# Side-chain replacements in a minibinder for the DTX1 WWE domain

The target was the WWE domain of the human E3 ubiquitin-protein ligase DTX1.

Target sequence: GLGFPPQNVARVVVWEWLNEHSRWRPYTATVCHHIENVLKEDARGSVVLGQVDAQLVPYIIDLQSMHQFRQDTGTMRPVRR

Starting binder: LSSKEMSVLIDELLKELIDLIERTGATQGNPFVKKWIREFNSGEMDKEEMILFLGIFIRLIKAQQ

In silico complex, binder last:
């Protein structure tokens, strides 16, 4: 092997959201895995982030628009893969 | 989309949202929806942002059914 990141690690997809300061911030690995699982099942679905992270209970990702939506305020932030 | 086309789309999305809420009872005077409508009417939220909001919110209500 080349000794750089294992090839299986290179397949880990990092999802990010754009914060209020116009900076992209990554989701945790657990959340990224969850988003990928939902995406595989339904590319136009909603990802309920609170299912895997209690700190994210009010948040979903709307995959059709690629936006994070906070259900108690209606706040929208872009996400990217 | 032109500004006029966006206005037509917003009107159509609002009608869809109202019909959906009435059929499902999913949102009972949700305070943030009223806030978003006020911000749109005051010019604080542009038409593209309102279209995005209505689209996401309608999809969320449908997904909860």
């Amino acid at each position: 092997g080349l000794g750089f990141p294992p090839q299986n690690v290179a397949r880990v997809v990092v999802w990010e959201w754009l914060n209020e300061h116009s900076r992209w911030r990554p989701y945790t690995a657990t959340v990224c895995h969850h988003i990928e699982n939902v995406l595989k099942e339904d590319a136009r679905g909603s990802v309920v982030l609170g299912q895997v992270d209690a700190q994210l209970v009010p948040y979903i990702i709307d995959l059709q628009s690629m936006h994070q939506f906070r259900q108690d305020t209606g706040t929208m932030r872009p996400v990217r893969r | 989309l032109s500004s006029k086309e966006m206005s037509v789309l917003i009107d159509e999305l609002l009608k869809e949202l109202i019909d959906l809420i009435e059929r499902t009872g999913a949102t009972q005077g949700n305070p943030f929806v009223k806030k978003w409508i006020r911000e749109f009417n005051s010019g604080e939220m542009d038409k593209e942002e309102m279209i995005l909001f209505l689209g996401i919110f309608i999809r969320l209500i449908k997904a909860q059914q």

All structures and changes in binding described here came from computation, not from experiment.

## F32V, W36Y and F53N

The starting binder served as the first reference. Its Phe32 lay against target Asp72, Thr73 and Gly74, and its Phe53 against target Phe69 and Met76. Its Trp36 touched target Gly74 and Met76 and hydrogen-bonded to the Thr73 backbone.

Replacing all three gave a predicted loss. Val32 no longer reached Asp72, Tyr36 bonded to the Gly74 backbone but left Met76, and Asn53 only grazed Met76. Poorer coverage of the hydrophobic surface may have been responsible, although no single replacement could be blamed.

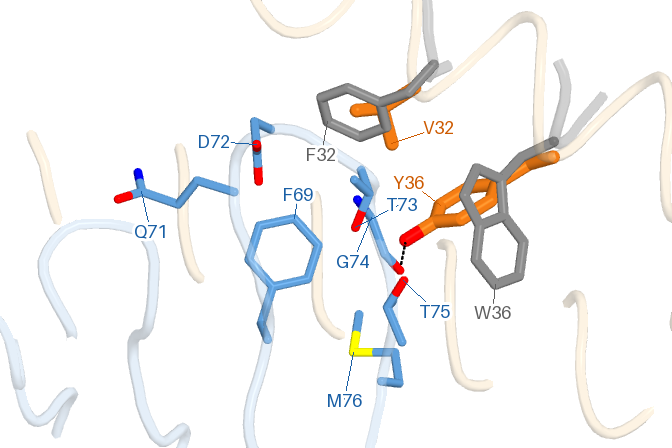
F32V and W36Y near target Thr73, Gly74 and Met76, with old side chains gray, new ones orange and target residues blue. Dashes in these pictures mark polar contacts in a single prediction; a bond that most other predictions lack is treated as absent in the text.

## F32V, I56V and L60V

F32V was next combined with two replacements in helix 3. There, binder Ile56 touched target Asp62, His67, Phe69 and Met76, while binder Leu60 touched target Ile60 and Phe69.

This design was expected to be a much stronger binder and became the reference. Val32 kept only Thr73, Val56 gave up His67, and Val60 added target Gln71. Smaller side chains may have let the helices settle more comfortably against the target's strands, but their individual contributions were not separated.

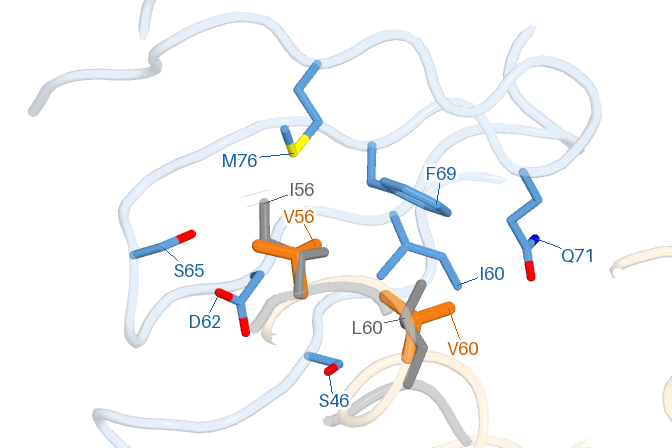
I56V and L60V beside target Ile60, Asp62, Phe69, Gln71 and Met76.

## V32I, K35T and R59H

In the reference, Val32 touched target Thr73, which Lys35 just brushed. Binder Arg59 formed a salt bridge with target Asp62 and rested on Gln64.

The combination was computed to be unfavorable and was dropped. Ile32 added target Gly74, Thr35 had no lasting contact, and His59 hydrogen-bonded to target Asp62, Gln64 and the Arg44 backbone. Histidine is mostly neutral, so its hydrogen bonds may have been a poor substitute for the charge pair.

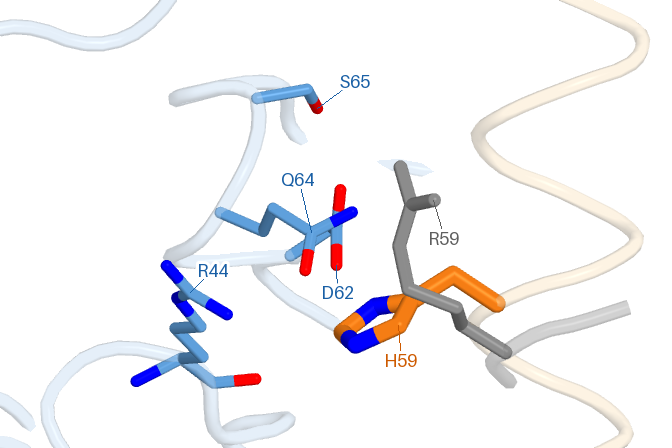
R59H among target Arg44, Asp62, Gln64 and Ser65.

## F57L and A63S

Both replacements fell in helix 3, where binder Phe57 leaned on target Phe69 and binder Ala63 skimmed target Ser46.

The result was a large predicted loss, and the reference stood. The binder could not be placed reliably on the target, which left no dependable contacts to explain the outcome.

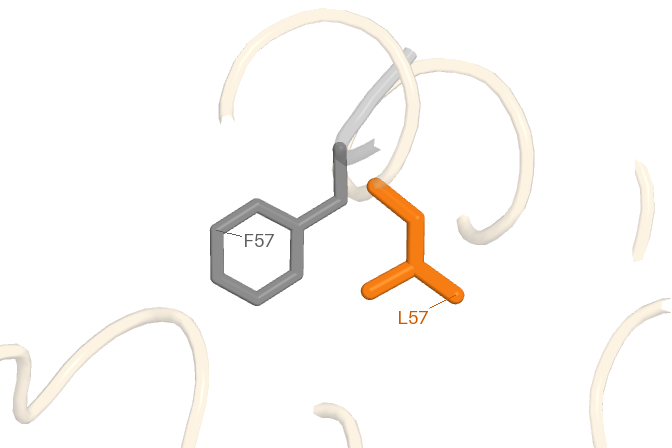
F57L, with the old binder superimposed on the new pose.

## G29Y

Gly29, in binder helix 2, had no persistent contact with the target.

Tyrosine here was computed to be strongly unfavorable and was not kept. It hydrogen-bonded to target Gln71, and binder Trp36 gained target Phe69. In helix 3, however, Phe53 and Val56 lost Phe69, and Leu52 lost target Met76. The added ring may have disturbed the seating of this particular binder.

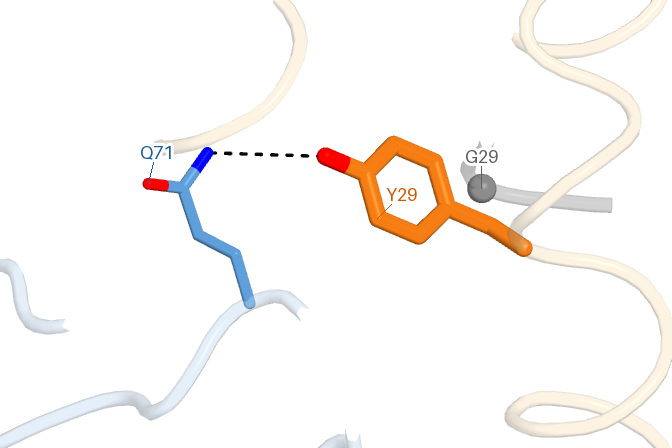
G29Y next to target Gln71.

## V56Y and R59S

Binder Val56 sat against target Asp62, Phe69 and Met76. One helical turn away, Arg59 paired with the same aspartate.

The design was expected to be a much weaker binder and was set aside. No trustworthy binding geometry emerged. Crowding by the tyrosine, removal of the salt bridge, or both could have been responsible.

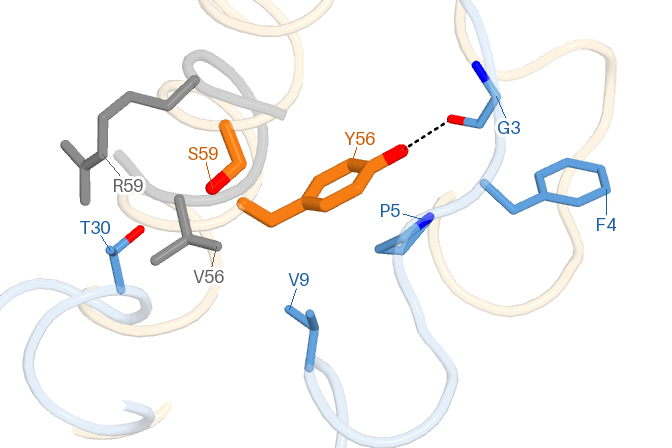
V56Y and R59S, with the old binder overlaid on the new pose, near target Phe4, Pro5, Val9 and Thr30.

## D46T

Asp46 lay in a binder loop and had no stable partner on the target.

Its replacement brought a large predicted gain and was carried forward. Thr46 also stayed clear of the target. Elsewhere, binder Val32 gained target Gly74, and binder Trp36 gained target Phe69 and a hydrogen bond to the Gly74 backbone, while helix 3 shed some packing. The same gains had accompanied the unfavorable G29Y, so they did not explain the result. An effect on loop shape or overall charge was possible.

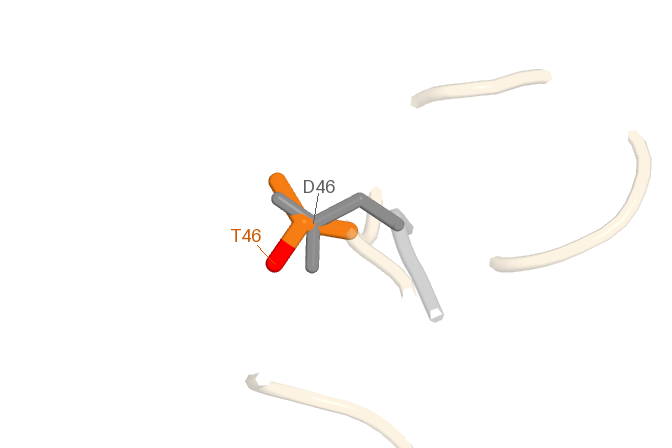
D46T in the binder, with no target residue near enough to show.

## R59N and V60Y

In the new reference, Arg59 still engaged target Asp62 and Gln64, and Val60 covered target Ile60 and Phe69.

A large predicted loss ruled this pair out. Asn59 hydrogen-bonded to target Asp62 and the Arg44 backbone. Tyr60 kept the valine's partners and bonded to target Gln71, but binder Val32 lost its contacts and binder Trp36 left Phe69. The new hydrogen bonds apparently could not offset the missing charge and the looser fit of helix 2.

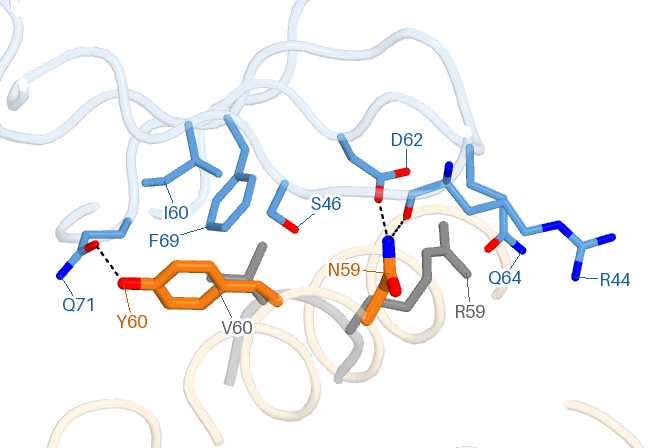
R59N and V60Y with target Arg44, Ile60, Asp62, Phe69 and Gln71.

## K4G and G29Y

Neither Lys4, in binder helix 1, nor Gly29 was in regular contact with the target.

Together the replacements were computed to be highly unfavorable, leaving the reference unchanged. Tyr29 rested on target Gln71 and hydrogen-bonded to it, while a bond from binder Lys35 to the target Thr73 backbone disappeared. Gly4 made no contact and may have destabilized its helix, although G29Y alone had already fared badly.

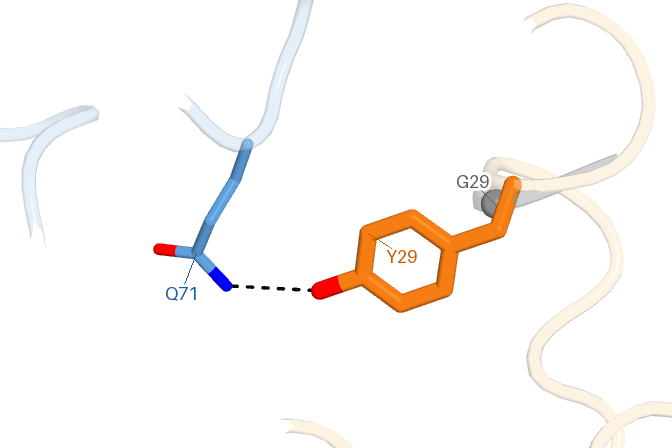
G29Y and the neighboring target Gln71.

## L17A and F57L

Binder Leu17, in helix 1, lay away from the interface, whereas binder Phe57 met target Phe69.

A much weaker binder was predicted, and the design was not retained. Leu57 still reached Phe69 and Ala17 remained off the target, but the Lys35 backbone bond was again lost. Shrinking two hydrophobic side chains may have left the helical bundle underpacked.

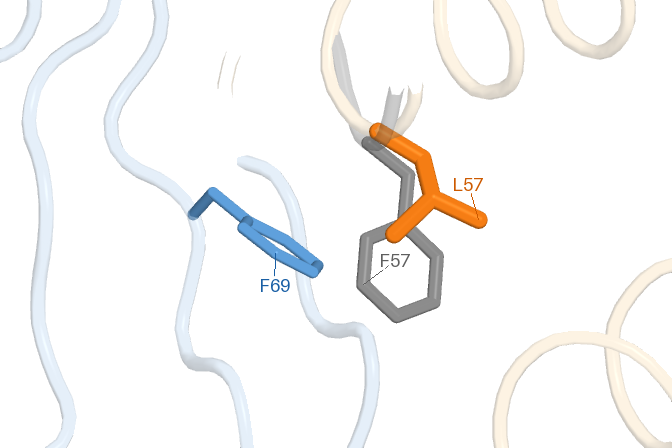
F57L beside target Phe69.

## R59T and V60F

This design altered binder Arg59, the partner of target Asp62, and binder Val60, which lay over target Ile60 and Phe69.

The predicted loss was large, so the reference stayed. The binder adopted a different pose, in which neither Thr59 nor Phe60 held on to the target. As with R59N and V60Y, removing the charge while adding a ring probably spoiled the fit of helix 3.

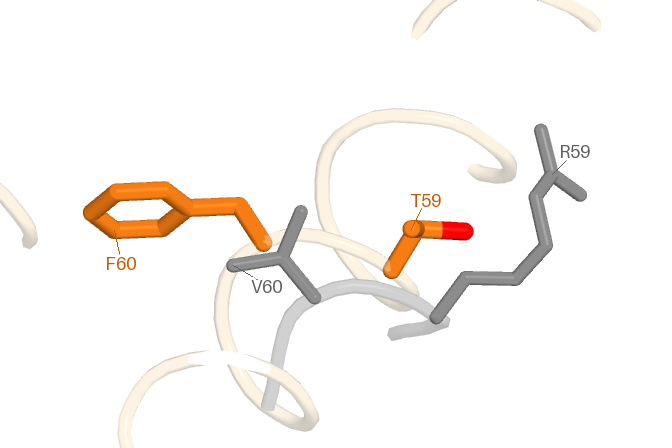
R59T and V60F, with the old binder aligned to the new pose.

## V56H and V60H

Binder Val56 and Val60 both touched target Phe69. The former also reached target Asp62 and Met76, and the latter target Ile60.

The histidines were computed to be strongly unfavorable and were discarded. The modelled complex was too uncertain to interpret, but larger, polar rings plausibly suited this mostly hydrophobic patch poorly.

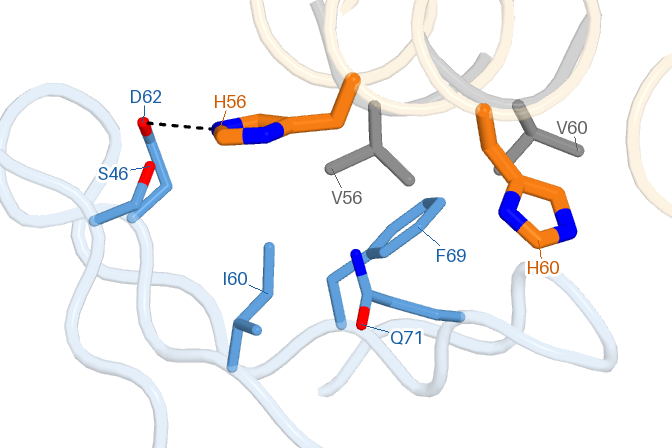
V56H and V60H near target Ile60, Asp62 and Phe69, with the old binder superimposed on the new pose.

## G29Y and F57L

In the reference, Gly29 offered the target no side chain, and Phe57 lay against target Phe69.

The paired replacements produced a predicted gain, and this design became the reference. Tyr29 hydrogen-bonded to target Gln71 and packed against both Gln71 and Phe69. Leu57 kept its contact with Phe69, while binder Val32 lost target Thr73.

Each replacement had previously appeared only in designs with large predicted losses, and Tyr29 had not reached Phe69 while Phe57 was present. The smaller leucine probably made room for the tyrosine, which in turn filled the space vacated by the phenylalanine.

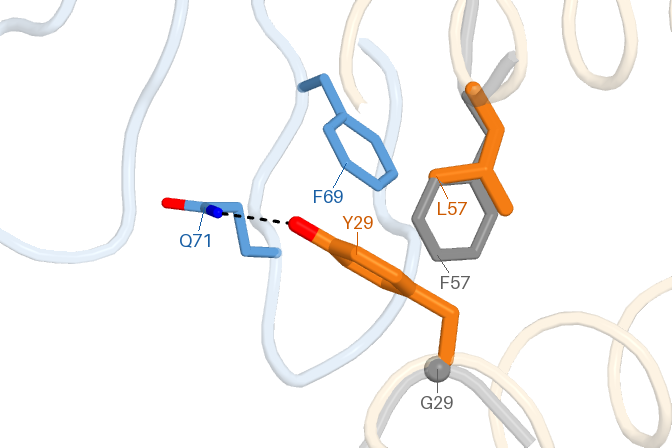
G29Y and F57L with target Phe69 and Gln71.

## E22K, F53N and V60I

Binder Glu22, in helix 1, had no target partner. Binder Phe53 touched target Met76, and binder Val60 touched target Ile60 and Phe69.

Predicted binding was essentially unchanged, and the reference was kept. Lys22 stayed off the target, the new isoleucine preserved the valine's contacts, and Asn53 scarcely reached Met76. Binder Leu52 gained Met76 as Trp36 lost it, and Val56 lost Phe69. The ring at position 53 seemed dispensable here, unless the other replacements compensated.

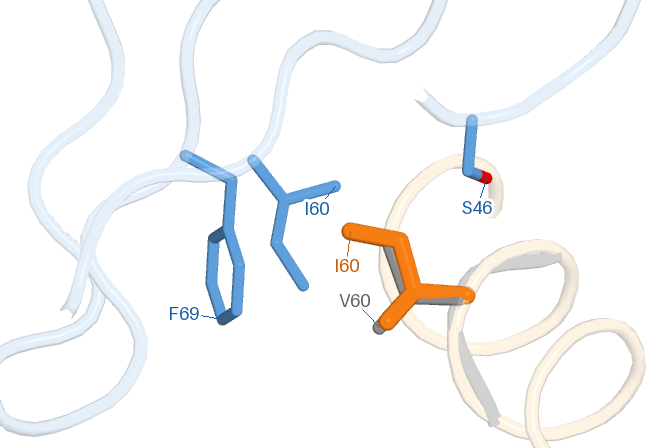
V60I facing target Ser46, Ile60 and Phe69.

## W36Y

Binder Trp36 spread over target Phe69, Gly74 and Met76 and hydrogen-bonded to the Gly74 backbone.

The replacement was computed to be roughly neutral and was not adopted. Tyr36 retained the packing and the hydrogen bond at Gly74 but lost the other contacts. An aromatic side chain able to bond to the backbone therefore appeared sufficient.

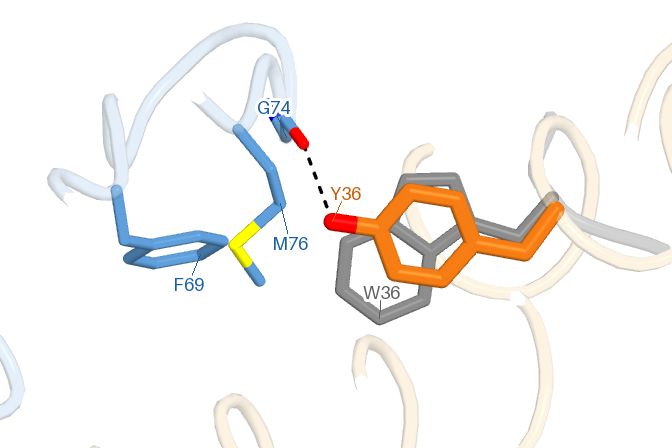
W36Y alongside target Phe69, Gly74 and Met76.

## V56R

Binder Val56 sat where the target's acidic Asp62 bordered its hydrophobic Phe69 and Met76.

With arginine there, the design was expected to be a far weaker binder and was rejected. No reliable pose was obtained. Despite the nearby negative charge, the site was probably too confined and nonpolar for a long, charged side chain.

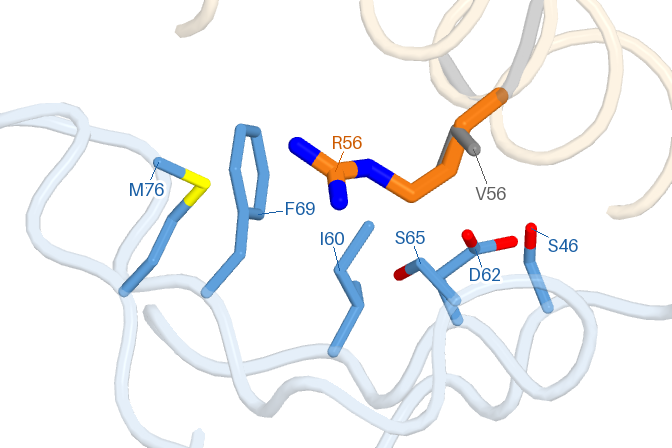
V56R near target Asp62, Phe69 and Met76, with the old binder overlaid on the new pose.

## Y29I and A63S

Binder Tyr29 lay against target Phe69 and Gln71 and hydrogen-bonded to the latter. Binder Ala63 made only glancing contact with target Ser46.

The outcome was a predicted loss, and neither replacement was kept. Ile29 hardly reached the tyrosine's partners, while Ser63 remained as peripheral as alanine. Loss of the ring and its hydroxyl was the likelier cause, although A63S was never tested alone.

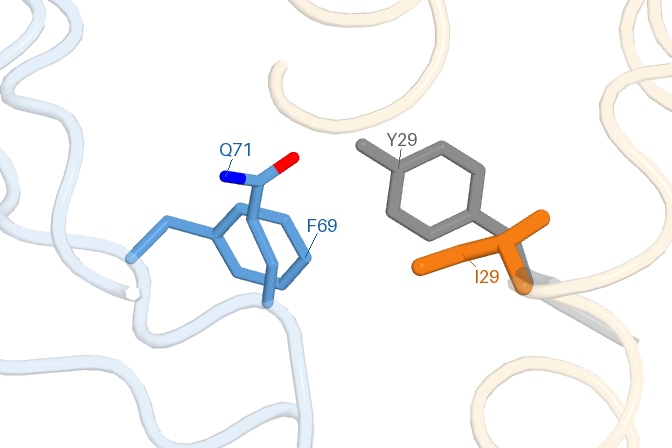
Y29I beside target Phe69 and Gln71.

## What the target wants from a binder

The best design overall came from the G29Y and F57L pairing and also carried F32V, D46T, I56V and L60V. It was expected to be a much stronger binder than the starting sequence, and its interface was modelled with confidence.

Final binder: LSSKEMSVLIDELLKELIDLIERTGATQYNPVVKKWIREFNSGEMTKEEMILFLGVLIRVIKAQQ

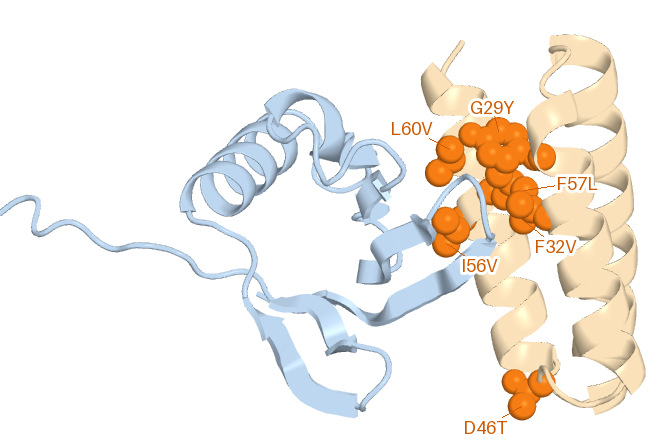
The final complex, with the target pale blue, the binder pale orange and side chains that differ from the start as orange spheres.

The predictions favored a close hydrophobic fit around target Phe69, extending to Ile60 and Met76. On the binder, this meant compact aliphatic side chains: valine at 56, and valine or isoleucine at 60. Tyrosine at 29, bonded to target Gln71, was favored only together with leucine at 57. Around this center, the preferred binder had Arg59 paired with target Asp62, and tryptophan or tyrosine at 36 bonded to the target Gly74 backbone. Binder Val32 and Lys35 met target Gly74 and Thr73, while binder Leu52 and the apparently replaceable Phe53 covered target His67 and Met76. Away from the interface, threonine was preferred to aspartate at binder position 46.

The predictions disfavored bulky or charged residues at 56, rings at 60 and removal of Arg59, although most of this evidence came from combined replacements. Extra hydrogen bonds did not rescue designs that gave up the salt bridge.